A partly exposed β-strand poses a double chemical problem: its backbone offers hydrogen bonds only to a partner in the proper register, while the side chains around it call for a match in shape and polarity. The site considered here, on a PaaI family thioesterase from a Lachnospiraceae bacterium, sets such a strand beside a helix and several loops, with aromatic and acidic residues close together. All structures and binding effects described here are computed predictions, not measurements.

Target sequence: MEIIEIKEGYAKAVLRVDERKVNPIGSVHGGCLFTLADTTAGSAATSHGVWMTTLDADIHFMRPALHQKTLYAEANEIKRGANISLYSVSITDEEGAELVRATFTFASLHKPIEDMGPDNENR

Starting binder, a miniprotein of 68 residues: SERYIVSLRLSFKADDSDEVISKEAFLEIDADDDFEKFFEFFDDAAVEFLANIFGPGSFRLSISIEED

Predicted complex (target, then binder):
Amino acid sequence: MEIIEIKEGYAKAVLRVDERKVNPIGSVHGGCLFTLADTTAGSAATSHGVWMTTLDADIHFMRPALHQKTLYAEANEIKRGANISLYSVSITDEEGAELVRATFTFASLHKPIEDMGPDNENR
Amino acid sequence: SERYIVSLRLSFKADDSDEVISKEAFLEIDADDDFEKFFEFFDDAAVEFLANIFGPGSFRLSISIEED
């Protein structure tokens, strides 16, 4: 997967689906969708320059991700508190159909990310 | 010393079922421990729990951290 945009309280990612991510009928497994959602939400949560950790996730797998080539994840900040922050994630196919909707709750670790410059994290 | 117990709770319910499947896991960490140990534990547990989920349903994950 690749993070293609990060700004304060927001992140967008793209996932290229290959045969290792699907079952024999071509459906992407839930672990892969979770990782896409969690990584995208985490990127949005850390966009303010402070390390964050997941406390809660509530994920709805609304439609099977069947026969997909590319998936998109978009994370948006719902609320930024001093200690607790909330983010939404939507995973869509190339047609814009929403396959997964999630809410992530993060706790601030109150620890600045070292190089406060451009995001140099692995995608 | 500052030791913490991390509790991870996972649950899944398929849309076409009344049953909820669940898993609990625990990890003991020190305040000085590398948070990478915690993140790997969290990611591995969630991905494995969801590895065979392909259809519609609801997944819930929660983490609690308590001083030992």
């Amino acid at each position: 997967m690749e993070i293609i945009e990060i700004k304060e309280g927001y992140a967008k990612a793209v996932l290229r689906v290959d045969e290792r991510k699907v079952n024999p009928i071509g459906s992407v497994h839930g672990g892969c969708l979770f990782t896409l959602a969690d990584t995208t939400a985490g990127s949005a949560a850390t966009s303010h320059g402070v390390w964050m950790t997941t406390l809660d996730a509530d994920i709805h797998f609304m439609r099977p991700a069947l026969h997909q080539k590319t998936l998109y994840a978009e994370a948006n900040e719902i609320k930024r508190g001093a200690n607790i922050s909330l983010y939404s994630v939507s995973i869509t196919d190339e047609e814009g159909a929403e396959l997964v909707r999630a809410t992530f709750t993060f706790a601030s670790l109150h620890k600045p990310i070292e190089d406060m410059g451009p995001d140099n994290e692995n995608r | 010393s500052e030791r913490y117990i991390v509790s991870l709770r996972l649950s899944f319910k398929a849309d076409d079922s009344d049953e909820v499947i669940s898993k609990e896991a625990f990890l003991e960490i020190d305040a000085d421990d590398d948070f990478e140990k915690f993140f790997e534990f969290f990611d591995d547990a969630a991905v494995e729990f969801l590895a065979n989920i392909f259809g519609p349903g609801s997944f819930r994950l929660s983490i609690s951290i308590e001083e030992d």

The binder pairs its third strand with the target's strand from L55 to F61 and lays its first helix across target G30, F34, T53 and T54. The loop between that helix and strand meets the target's loops. Edits always refer to the binder, and each variant is built on and compared with the baseline, the best design so far.

The first variant combines G57F, R60Y and S62H in the third strand. Binder G57 shares a backbone hydrogen bond with target F61, while R60 and S62 only graze the target from L55 to D58. The modelled interaction gets much weaker, and the binder has no reliable placement. A ring may not fit where glycine sat, but the three edits cannot be separated.

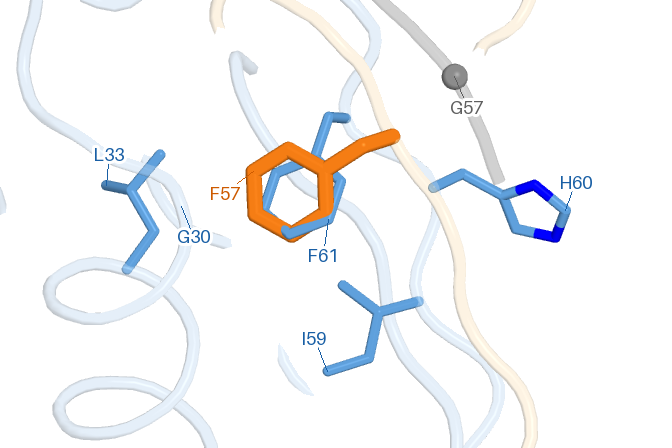
G57F overlaid on the baseline pose near target G30, L33, I59, H60 and F61, with the old side chain gray, the new one orange and target residues blue. Each close-up shows one of several predicted models, with close polar atoms joined by dashes; the text follows the consensus of the predictions, so the two can differ.

G57P and R60E change the same glycine and the arginine that brushes target A57 and D58. The pair is predicted to impair binding severely, leaving no trustworthy pose. Proline restricts the backbone and lacks an amide hydrogen, and glutamate would bring negative charge near target D58. Either could be responsible.

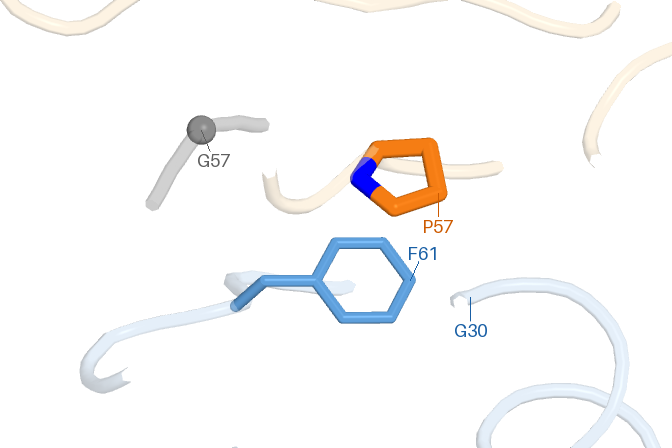
G57P overlaid on the baseline pose, beside target G30 and F61.

F54Y adds a hydroxyl to the binder's loop phenylalanine, which rests against target N23, S27, V28 and H29 and has a backbone hydrogen bond with S27. Predicted binding is essentially unchanged, and the edit is not kept. Tyrosine covers the same residues and bonds to target H29 instead of S27, plausibly an even trade.

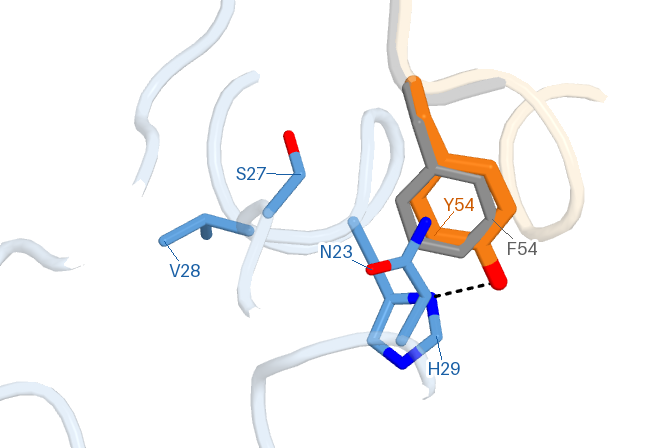
F54Y among target N23, S27, V28 and H29.

In the binder's first strand, F12Q puts an amide in place of a ring that leans on target F61. This variant is far inferior by the score, and its docking is uncertain. As the edit stands alone, it suggests that the nonpolar ring matters, whether by covering target F61 or by supporting the binder's own fold.

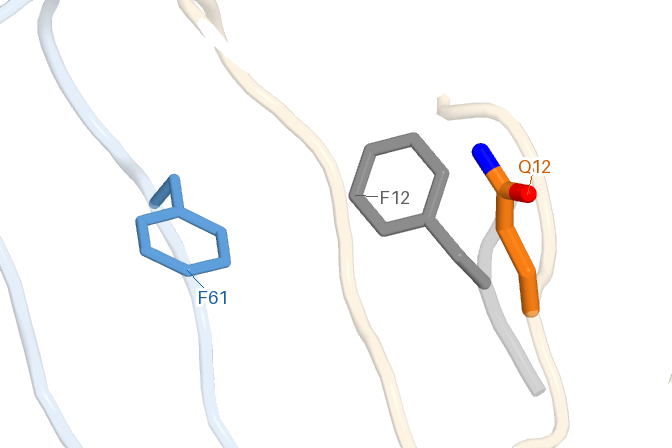
F12Q next to target F61.

A46Y, F54L and G57F together alter the alanine against target F34, the ring against the target's loop from N23 to H29, and the glycine paired with target F61. Predicted binding falls sharply, and no dependable pose emerges. Crowding at the two small positions is a possible cause, as is losing the ring. Every variant so far that replaces binder G57 fares badly, though none changes it alone.

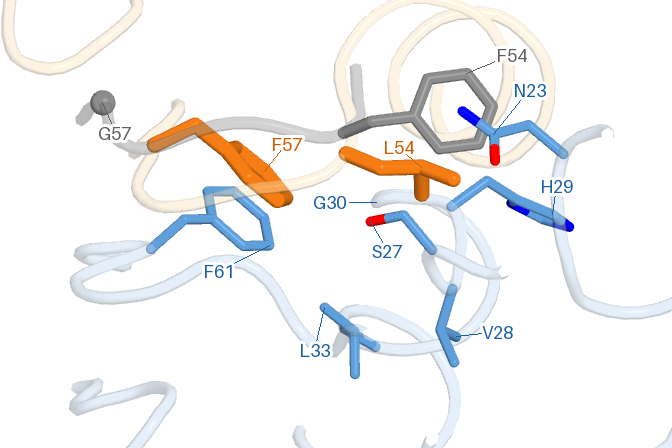
F54L and G57F overlaid on the baseline pose, with target N23, S27, V28, H29, G30, L33 and F61.

F35I exchanges a helix phenylalanine lying against target L109 for a smaller, branched side chain. The modelled interaction holds about level, and the baseline stays. Isoleucine hardly reaches target L109, and binder I63 loses its packing with target L55, so these contacts appear to tolerate some loosening.

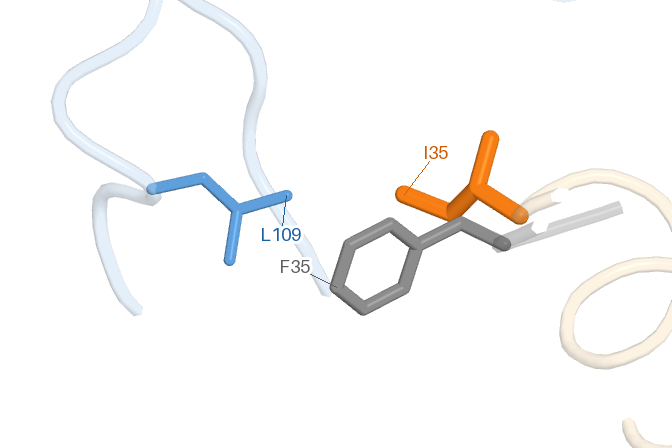
F35I beside target L109.

The next variant carries G55I and L61V. Binder G55 skims target F61, whereas binder L61 presses on target F34 and pairs its backbone with target A57. The edits are predicted to impair binding. Isoleucine still only skims F61. Valine keeps the backbone bond but sits against A57 instead of F34, and binder F54 loses its bond with target S27. The shorter side chain probably cannot reach the target's ring, although the loop edit may contribute.

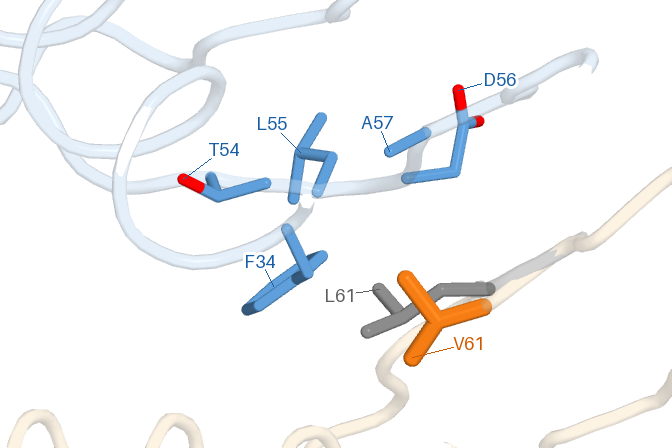
L61V with target F34, T54, L55, D56 and A57.

L50A, R60Q and L61I come together. Binder L50 nestles among target G30, F34 and F61 and has a backbone bond with target G31; binder L61 also meets F34, and R60 lightly touches the target strand. The modelled interaction becomes far weaker, with no credible placement. Changing both leucines around target F34 may dismantle a hydrophobic cluster, but no single edit can be blamed.

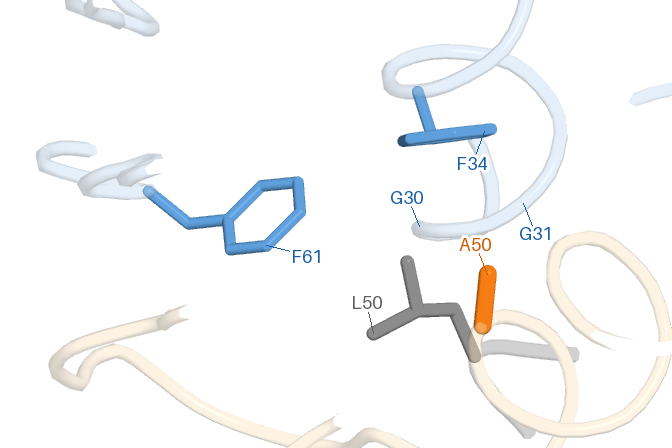
L50A overlaid on the baseline pose, facing target G30, G31, F34 and F61.

D43Q replaces an aspartate on the binder's helix that lies close to another negative charge, target D38. The variant is superior by the score and becomes the baseline. Glutamine now hydrogen bonds to D38. The likely explanation is that a neutral amide both removes the repulsion between carboxylates and gives the target's acid a hydrogen bond donor.

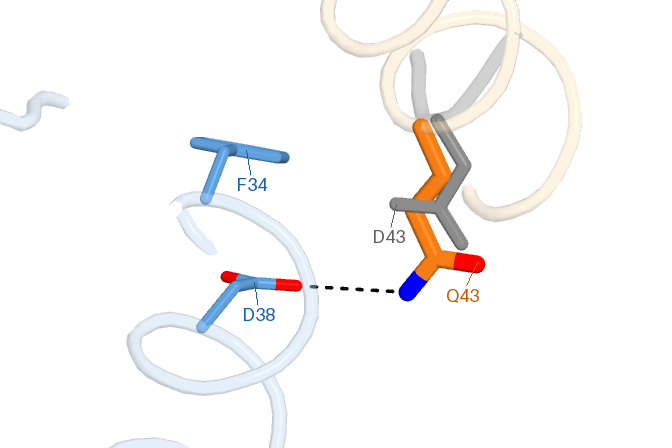
D43Q near target F34 and D38.

With Q43 in place, F54Y again modifies the ring lying against target N23, S27, V28 and H29. Here it is predicted to impair binding greatly, and the pose becomes unreliable. The contacts do not explain why a previously neutral edit behaves so differently on this baseline.

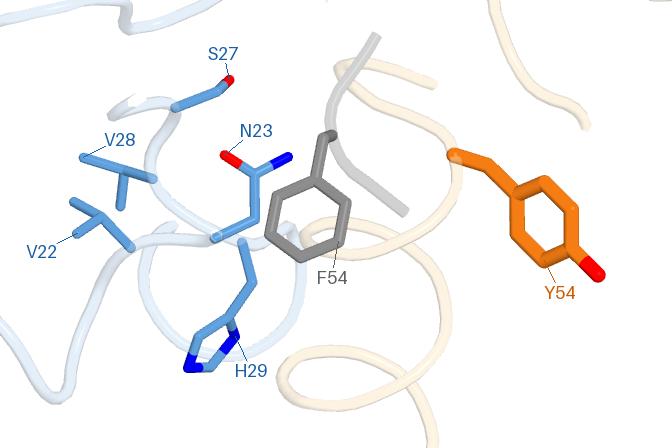
F54Y overlaid on the baseline pose, with target V22, N23, S27, V28 and H29.

A46F and P56F introduce rings at the alanine facing target F34 and the loop proline resting on target M62 and P64. The result is far inferior by the score, with no well-defined complex. Binder position 46 may lack room for a ring, or the loop may depend on proline's rigidity.

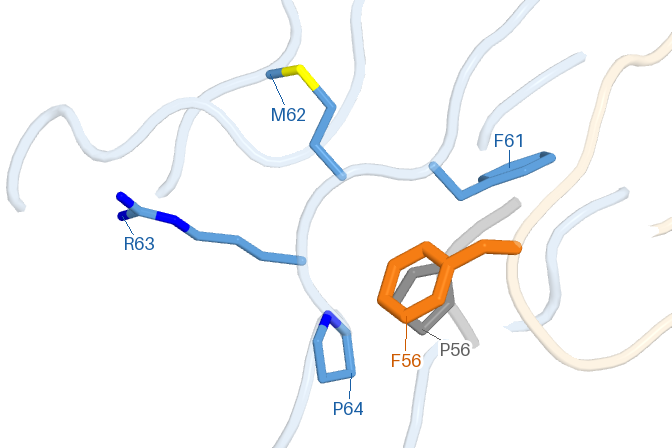
P56F beside target F61, M62, R63 and P64.

F54Y is next paired with R60K. Binder F54 lies on the target's loop as before, and in this baseline R60 lies along target D58 and forms a salt bridge with it. The modelled interaction gets much weaker, and no secure pose is found. Since F54Y alone does the same on this baseline, the variant says little about lysine.

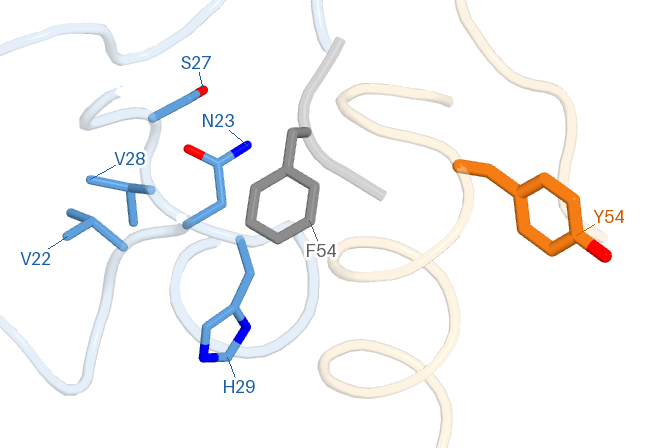
F54Y superimposed on the baseline pose, among target V22, N23, S27, V28 and H29.

L8A and S62H change a first-strand leucine with no lasting target contact and a third-strand serine that just reaches target L55 and D56. Together they are predicted to improve binding, and both are carried forward. Histidine hydrogen bonds to target D56, while alanine makes no steady contact. The longer polar side chain is the more evident explanation, though an effect of L8A through the fold remains possible. S62H also appears in the first variant, a reminder that a poor combination does not condemn each of its edits.

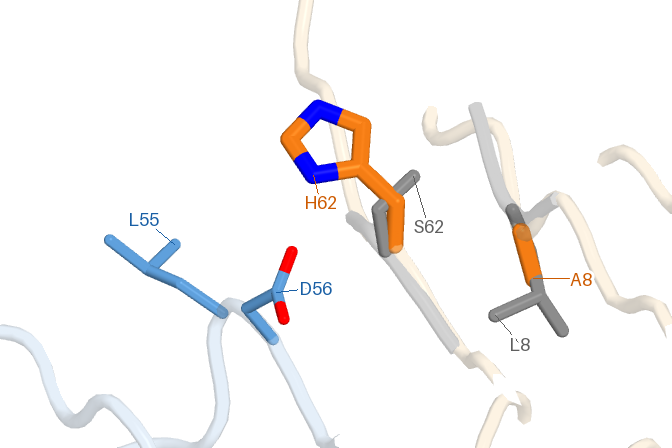
S62H and L8A, with target L55 and D56.

V47S makes a polar residue of the helix valine that touches target G31. By the score it is about equal to the baseline, and valine stays. Serine hydrogen bonds to target T35, and binder A51 gains a backbone bond with target H29. These bonds may merely repay the lost packing and the cost of taking a hydroxyl out of water.

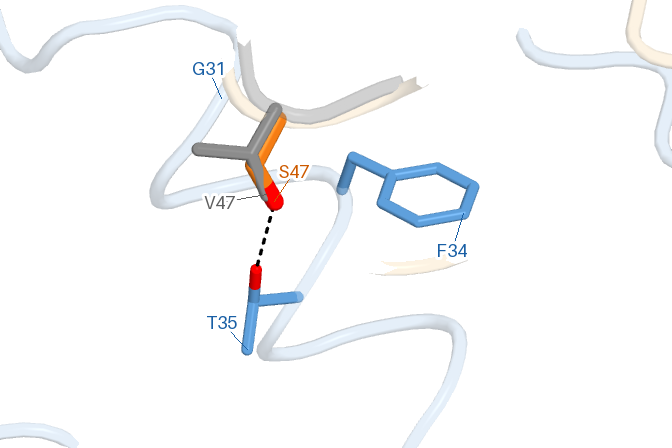
V47S near target G31, F34 and T35.

F42E places an acid where a ring on the binder's helix meets target T54. Predicted binding hardly moves, so the baseline is retained. Glutamate lies against target T54 and F34 but approaches the like charge of D38, while binder H62 gains packing with target D56. The added contacts may offset the repulsion.

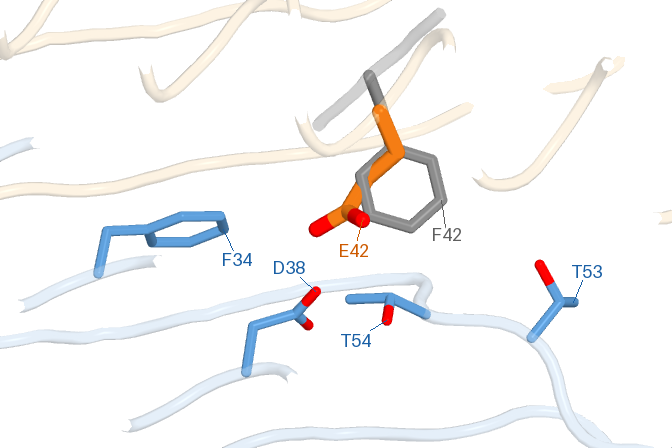
F42E with target F34, D38, T53 and T54.

F38L, G55E and S58T span the binder's helix, loop and strand. The phenylalanine rests on target T53, the glycine grazes target F61, and the serine hydrogen bonds to target H60. The modelled interaction gets stronger, and all three edits enter the baseline. Leucine and glutamate keep their predecessors' contacts, and threonine keeps the bond while also packing against H60. Elsewhere, binder A51 gains a backbone bond with target H29 and binder F59 and H62 gain packing with target F61 and D56, although backbone bonds from binder L50 to target G30 and binder F54 to target S27 are lost. Threonine's extra methyl group and preference for strands offer a plausible reason, but its share is not isolated.

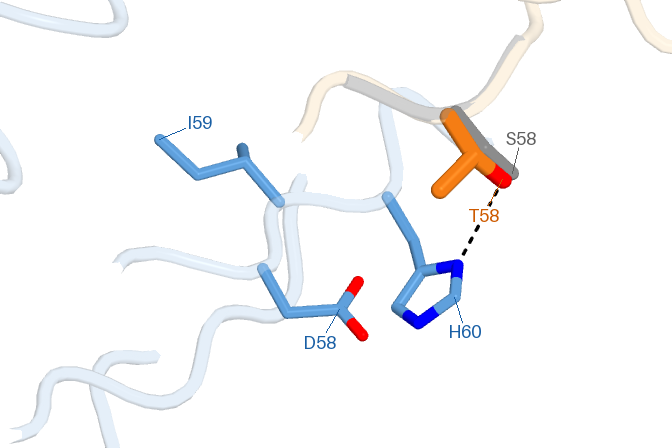
S58T alongside target D58, I59 and H60.

L50I substitutes an isomer for the leucine seated among target G30, F34 and F61 and bonded through its backbone to target G31. This edit is predicted to impair binding severely. Isoleucine touches target G30, G31 and F34, but the F61 contact and the backbone bond are gone. Branching closer to the backbone probably spoils the fit, suggesting that this position needs a particular shape as well as hydrophobicity.

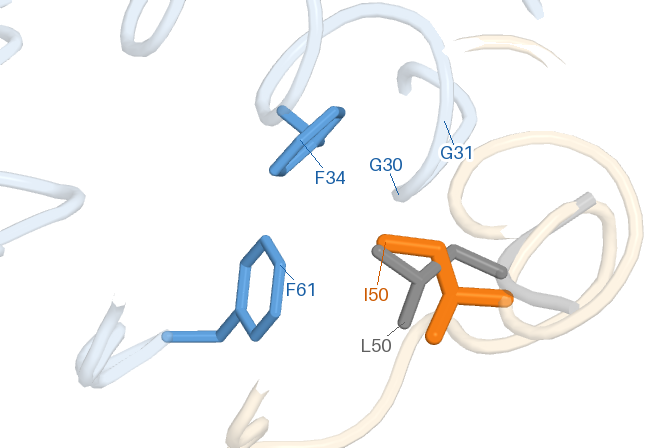
L50I among target G30, G31, F34 and F61.

On this baseline, F54Y once more alters the ring against target N23, S27, V28 and H29. The modelled interaction is about as strong as before, and phenylalanine stays. Tyrosine keeps the same neighbours; binder L50 regains its backbone bond with target G30 as binder A51 loses its bond with target H29. The hydroxyl seems to offer no dependable benefit in any background tried.

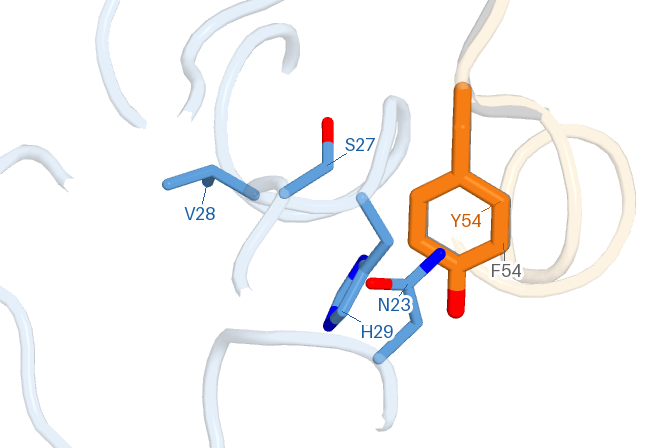
F54Y against target N23, S27, V28 and H29.

The best design overall carries L8A, F38L, D43Q, G55E, S58T and S62H. It is far superior to the start by the score, and its interface is predicted with confidence.

Final sequence: SERYIVSARLSFKADDSDEVISKEAFLEIDADDDFEKLFEFFQDAAVEFLANIFEPGTFRLHISIEED

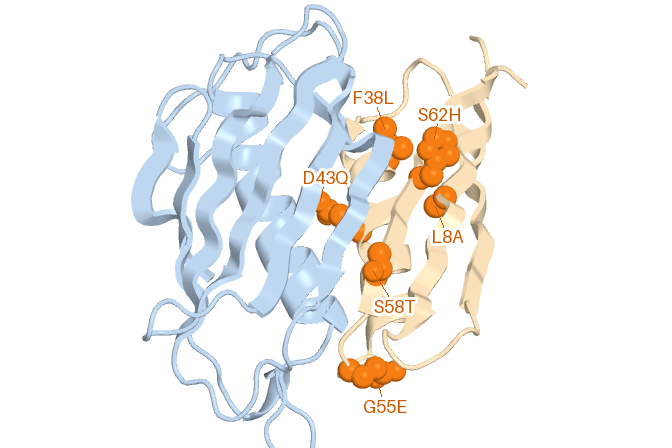
The whole final complex, with the target pale blue, the binder pale orange and the side chains that differ from the start as orange spheres.

For this target, the predictions favor a binder that pairs its backbone with the target strand through positions 57, 59, 61 and 63 and covers target F34 and F61 with well-fitted nonpolar side chains. Single edits support leucine at binder position 50 and phenylalanine at 12. Combined edits suggest, less firmly, keeping binder L61, a small residue at 46, proline at 56 and glycine at 57. Phenylalanine is the safer choice at binder position 54, against the target's loop, whereas positions 35 and 42 each tolerate the replacement tried.

Around that core, the predictions favor polar partners: a neutral amide at binder position 43 for target D38 and, on less direct evidence, threonine at 58 for target H60, arginine at 60 for target D58 and histidine at 62 for target D56. They argue against an acid at binder position 43, a polar replacement at 12, rings at 46 or 57, and shorter or β-branched substitutes for the leucines at 50 and 61.